# Designing a minibinder for an actinomycete single-stranded DNA-binding protein

The target is a single-stranded DNA-binding protein from Actinomycetes.

Target sequence: MTAPTSRVRSQPPDEVVPYRNEVVLVGRLAAAVVERPLPSGDLLATWRLIVARPPATRTVAHGTAGVDTIDCRAWSSRVRRQSQRWEPGDVIELYGALRRRFWRSATGPASRYEVDVVTAHKFRADSRNRSGGSRRVSAAGGSPAPLRAWV

Starting binder: MEERERIIEEIVETMEDEKYLLSNAGDITDEEWMEIMQIKYSPDEYDPEFFVKNPGAFEEARRRLRRKSRKSPEKLERTLEYLAEKLEELRRLQ

In silico complex, binder last:
Amino acid sequence: MTAPTSRVRSQPPDEVVPYRNEVVLVGRLAAAVVERPLPSGDLLATWRLIVARPPATRTVAHGTAGVDTIDCRAWSSRVRRQSQRWEPGDVIELYGALRRRFWRSATGPASRYEVDVVTAHKFRADSRNRSGGSRRVSAAGGSPAPLRAWV
Amino acid sequence: MEERERIIEEIVETMEDEKYLLSNAGDITDEEWMEIMQIKYSPDEYDPEFFVKNPGAFEEARRRLRRKSRKSPEKLERTLEYLAEKLEELRRLQ
């Protein structure tokens, strides 16, 4: 029996714990997005996003690539439809929430982290607006905030 | 490892996916789901082997979830039936 009474029953004011869980990533699509039906009949899209690490923090001990490969999933029909048009290597910007699954496997405790994607789109800061091929992205602020995604 | 581990991970993924779908639809809250389906050591830990060894516990969890469902018990039941089949498959591989 756990002690659920770490909080005293003498009714202090109700307390709502504030929270924030926001992830923003920009990276390359590793392979084609997989979309599959779940047993309920609902659809789920999954993919991996390859996200570069900042240049100043590379370590030699982990080989040559300074990247993180992040598991992503999307439930909404809008994101799923968008994702079907993406090709490996496309640069994707996404906004979502970090989720963790935790379970007991045959070999002991296991967990997996994933990003539940709320909005996503092909990254198009400079390449769409300029037909000059590859260009360095200017350091100007001003990416539109994805405010509606967190509602 | 191998085949059992693959099925265990599939069960866990299905459980987590269902939790998300139900909560997002306003059907069964995360808290209700975890209280019913999580049975061991921490709020976020699933243990499919427990349900393999105690099939009555899974059947009781199914009954409680059906009672709590506020939206689409038919979609919920499809997922629960799938989970029951996977738990049985896991049991046979012992």

All structures and binding effects here are predicted by computation, not measured in experiments.

1. In the starting binder, our parent sequence, L21 rests against target D42 and W75, while E45 touches target F102 and forms a salt bridge with R104. What does L21Y/E45N do? The mutant is predicted to bind more weakly. Y21 keeps the same neighbors, but neutral N45 loses the salt bridge, which may contribute.

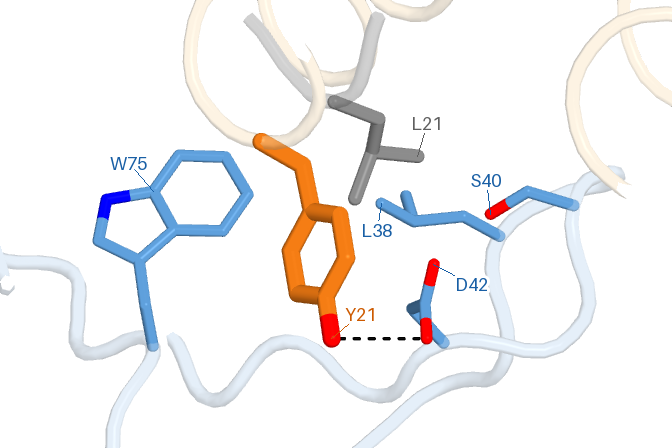
L21Y beside target D42 and W75, with the old side chain gray, the new one orange and target residues blue. Only one of the repeated predictions is pictured each time, with dashes for its possible hydrogen bonds; a bond that most other predictions lack is treated as absent in the text.

2. Binder E5, in helix 1, hydrogen-bonds to the backbone of target A106. How does E5I/L21R fare? Predicted affinity is lower. I5 makes no lasting contact, and R21 leaves target W75 and only grazes S40 and D42. An opposite charge near D42 apparently cannot make up for these losses.

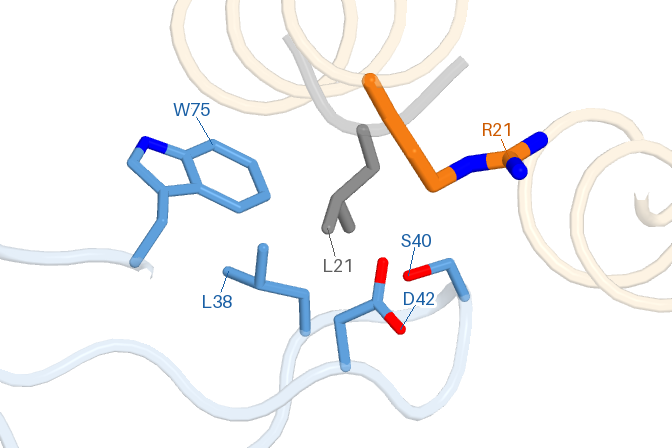
L21R with target L38, S40, D42 and W75.

3. Binder M1 has no stable contact, while loop residue Y46 makes backbone hydrogen bonds with target F102 and R104. What follows from M1Q/Y46I? This is a poorer predicted binder. Q1 stays uninvolved and I46 retains the backbone bonds, so the contacts do not explain the result.

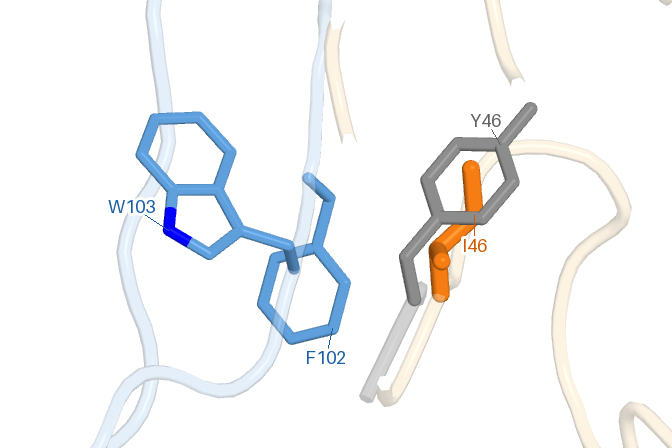
Y46I near target F102 and W103.

4. Binder I8 brushes target W103, R104 and A106. What if it changes along with Y46, in I8M/Y46F? Predicted binding is weaker. M8 only skims target R104, and F46 has no steady contact. The loop's lost backbone bonds may matter, though salt bridges also rearrange elsewhere.

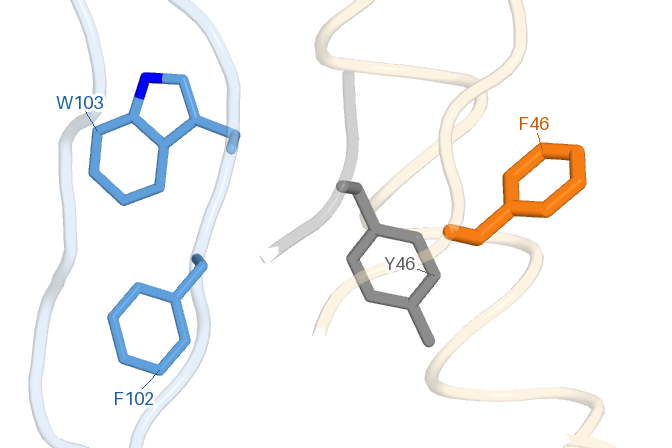
Y46F beside target F102 and W103.

5. Binder T79, in helix 4, lies at the edge of target P39 and S40. How does Y46F/T79E compare with the parent sequence? Predicted affinity is far lower, and no reliable bound arrangement emerges. Y46F did less harm alongside I8M, casting suspicion on the longer, charged E79, although neither change is tested alone.

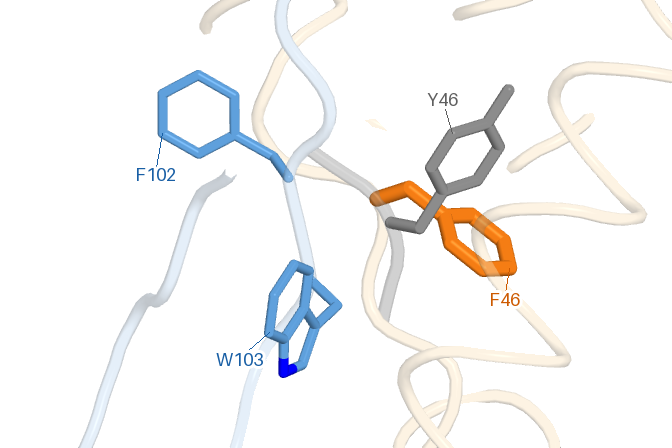
Position 46, changed by Y46F, with target F102 and W103.

6. Binder E5 and Y46 both bond to the target's backbone. What is the effect of E5D/Y46W? Predicted affinity is about the same. D5 keeps the bond to target A106 and also touches S105, while W46 disengages. New salt bridges from binder E16 and D17 to target R101 may compensate.

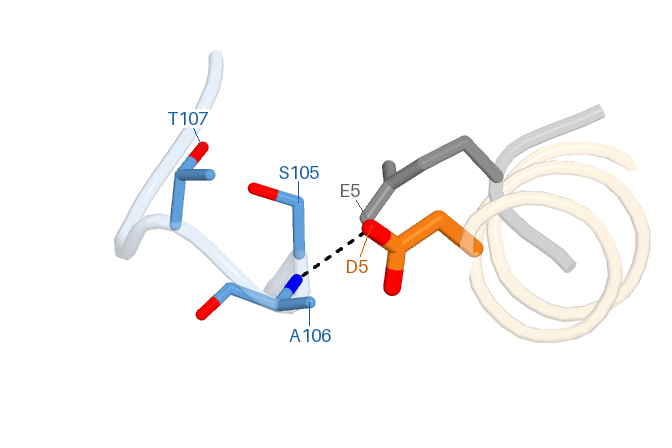
E5D with target S105, A106 and T107.

7. Binder Y20 lies against target W75. What happens when it and the backbone-bonded Y46 change, in Y20W/Y46K? The mutant is predicted to bind much more weakly. W20 still meets target W75, and K46 touches F102 without the backbone bonds. Lysine may be unwelcome beside this arginine-rich strand, though W20 could share the blame.

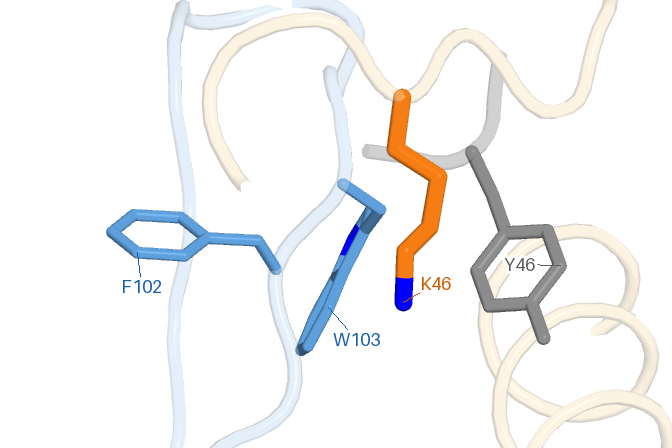
Y46K near target F102 and W103.

8. Binder E9 touches target W103 and pairs with R112, while E18 grazes target S40. Where does E9F/E18T lead? It gives a poorer predicted binder, in a shifted position. F9 contacts both old partners but cannot form a salt bridge, and T18 loses contact. Binder E13 and D17 also release target R73, so disrupted charge pairing is a plausible cause.

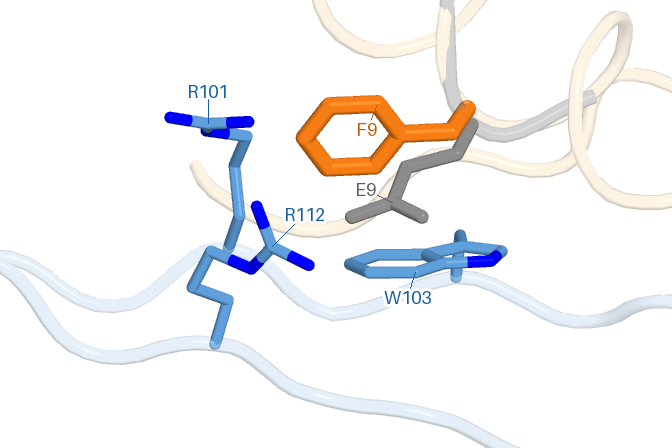
E9F among target R101, W103 and R112.

9. Binder D17 pairs with target R73 and touches W75, and E5 bonds to target A106. What comes of E5F/D17F? Predicted binding is essentially unchanged. F5 meets target W103, F17 lies against L38, D42 and W75, and binder E16 takes over pairing with R73. New nonpolar contact seems to balance the lost polar bonds.

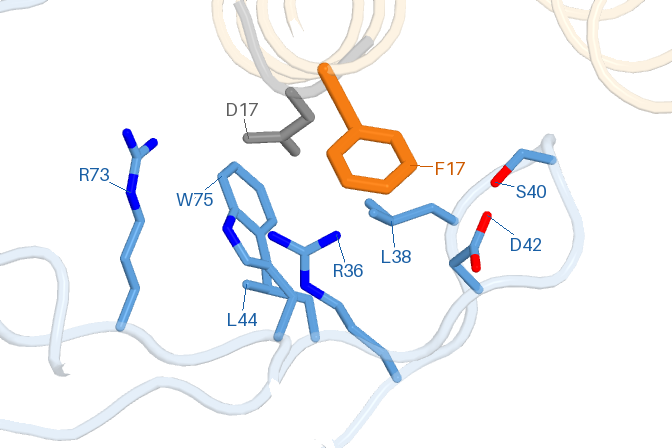
D17F with target L38, D42, R73 and W75.

10. Binder V12 sits against target W103, and T79 is near target P39 and S40. What about V12M/T79Q? Predicted affinity falls sharply, leaving no dependable structure of the complex. Both side chains grow, so crowding is possible at either site. As with T79E, a longer residue at 79 accompanies a large loss.

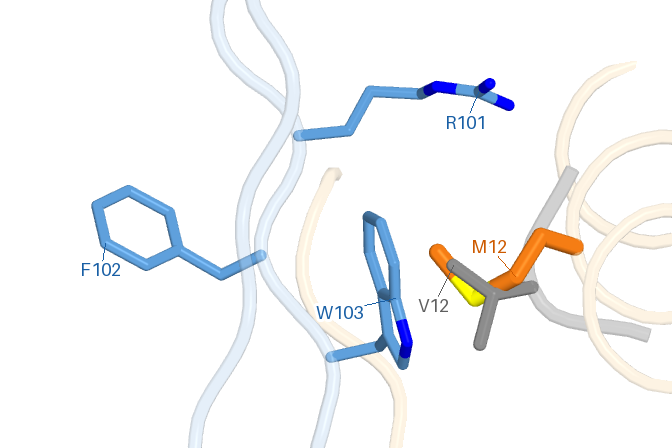
V12M near target R101, F102 and W103.

11. Binder V12 and Y20 each touch a target tryptophan, W103 and W75 respectively. How does V12I/Y20R perform? It is predicted to bind more weakly. Both contacts survive, and R20 adds a salt bridge to target D116. It also approaches target R99, whose repulsion may outweigh that gain.

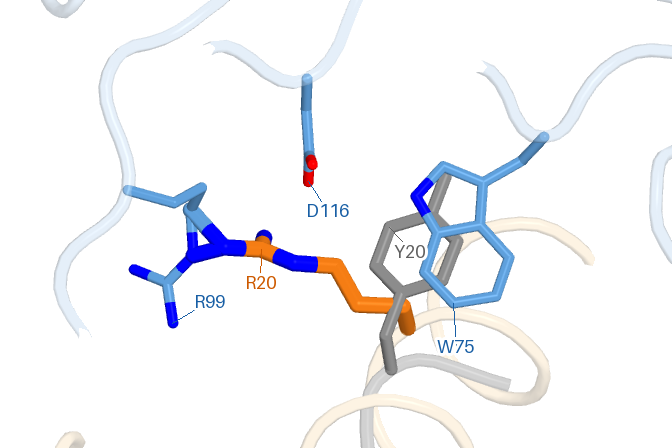
Y20R with target W75, R99 and D116.

12. Binder E16 leans on target R101, while E45 contacts target F102 and R104. What does E16W/E45L do? The mutant is predicted to bind more tightly and becomes the parent sequence. W16 lies against target R101 and F102 and hydrogen-bonds to the F102 backbone. L45 disengages, but binder D47 now pairs with target R104, and binder D17 adds salt bridges to R36 and R101. Tryptophan's broad ring and NH donor plausibly drive the gain, though the changes come together.

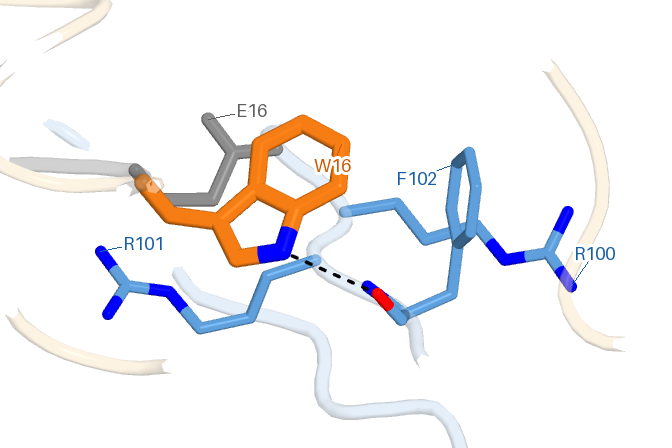
E16W beside target R100, R101 and F102.

13. Binder W16 now spans target R101 and F102, and the backbone of binder D44 bonds to target R104. What is the result of W16I/D44Q? This is a far poorer predicted binder. I16 reaches only target R101, and Q44 loses the bond and just brushes F102. Both changes probably loosen the hold on the same strand.

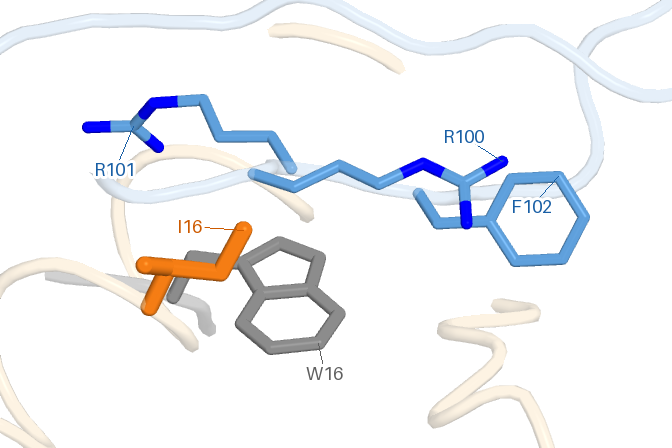
W16I beside target R100, R101 and F102.

14. Binder D17 pairs with target R36, R73 and R101 and touches W75, while binder K75 pairs with target D42. How does D17I/K75A compare? Predicted affinity holds about level, and the parent sequence stays. The binder shifts, with I17 against target L38 and W75, and A75 against S40. As with F17, nonpolar contact may substitute for salt bridges.

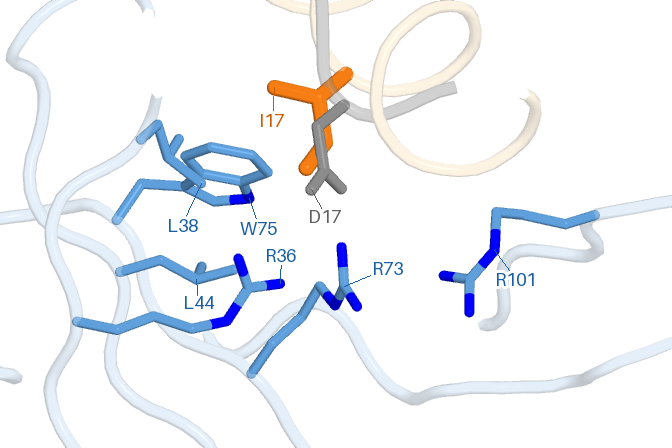
D17I with target R36, L38, R73, W75 and R101.

15. Binder D17 and L21, a helical turn apart, both touch target W75. What follows from D17E/L21M? Predicted affinity is lower. Both new residues reach target L38, and E17 also meets L44 but no longer pairs with R101. That loss alone is an unconvincing explanation, since the I17 mutant tolerated more. The longer side chains may simply fit less well.

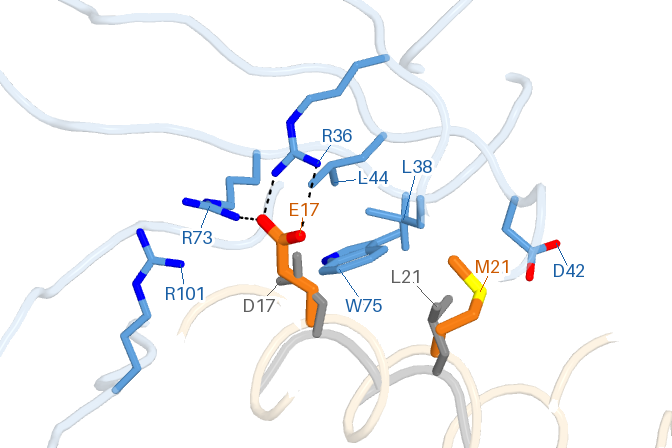
D17E and L21M with target L38, D42, R73, W75 and R101.

16. Binder E9 pairs with target R112, and W16 contacts target R101 and F102. What happens with E9Y/W16E? The mutant is predicted to bind more weakly, and its position shifts. Y9 hydrogen-bonds to target R101 and R112 and touches W103, while E16 pairs with R101 but misses F102. These gains apparently cannot replace the tryptophan and the R112 salt bridge.

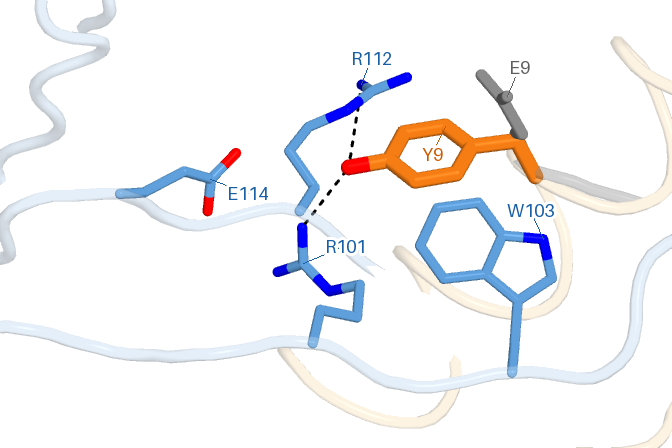
E9Y with target R101, W103 and R112, the old binder overlaid on the new pose.

17. Binder Y20 touches target W75, and binder K75 pairs with target D42. How does Y20N/K75T fare? It is a poorer predicted binder. N20 still meets target W75, T75 touches S40, and a shift separates binder W16 from target F102. The K75A mutant shifted similarly without penalty, suggesting that the missing tyrosine ring matters.

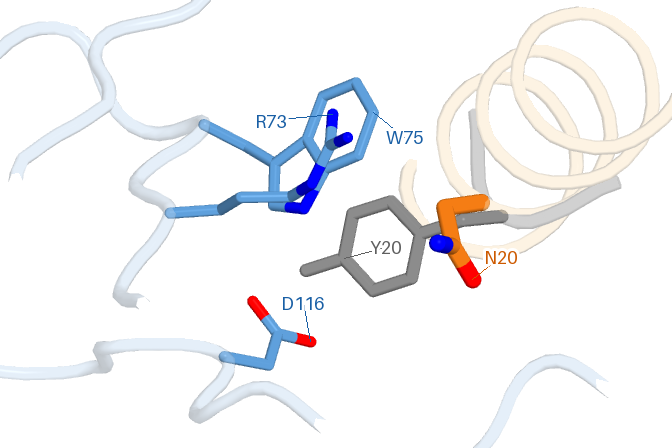
Y20N near target R73, W75 and D116.

18. Binder L21 rests on target D42 and W75, and in this parent sequence T79 hydrogen-bonds to the backbone of target S40. What does L21Q/T79A do? Predicted affinity is higher, and both changes are kept. Q21 retains its neighbors, adds target L38 and hydrogen-bonds to D42. A79 gives up its bond, while binder E18 settles against target L38 and S40. A neutral amide probably suits this partly polar patch, and alanine may allow a closer approach, but their contributions cannot be separated.

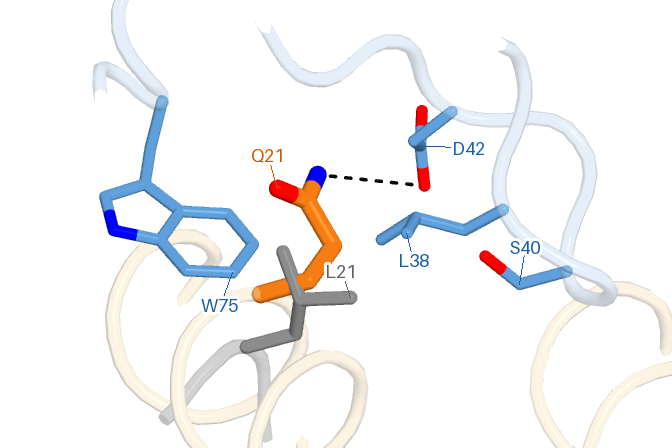
L21Q with target L38, S40, D42 and W75.

The best design overall carries E16W/L21Q/E45L/T79A and is predicted to bind far more tightly than the starting binder, with a confidently modelled interface.

Final binder: MEERERIIEEIVETMWDEKYQLSNAGDITDEEWMEIMQIKYSPDLYDPEFFVKNPGAFEEARRRLRRKSRKSPEKLERALEYLAEKLEELRRLQ

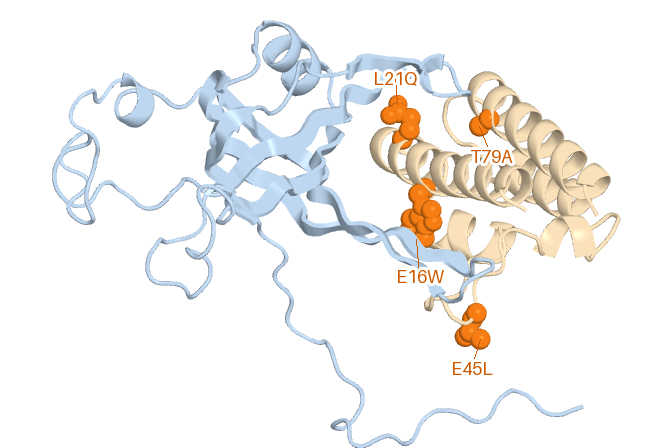
The final complex, with the target pale blue, the binder pale orange and changed side chains as orange spheres.

The predictions favor a first helix that combines acidic and aromatic side chains. Binder E9, E13 and D17 meet target R112, R36, R73 and R101, although mutants with nonpolar residues at 17 can hold level. Tryptophan is favored at binder position 16, against target R101 and F102, with compact V12 on target W103 and Y20 on target W75. At binder position 21, glutamine offers both contact and a hydrogen bond to target D42.

The binder's loop holds the target's F102 to R104 stretch through D44, Y46, D47 and P48, while K75, R78 and Y82 in helix 4 meet target D42, S40 and P39. A small residue is favored at binder position 79.

The predictions argue against longer side chains at binder positions 12 and 79, positive charges at 20, 21 or 46, aromatics at 9, and replacing W16 or Y20. Because every mutant carries two changes, each of these preferences remains an inference.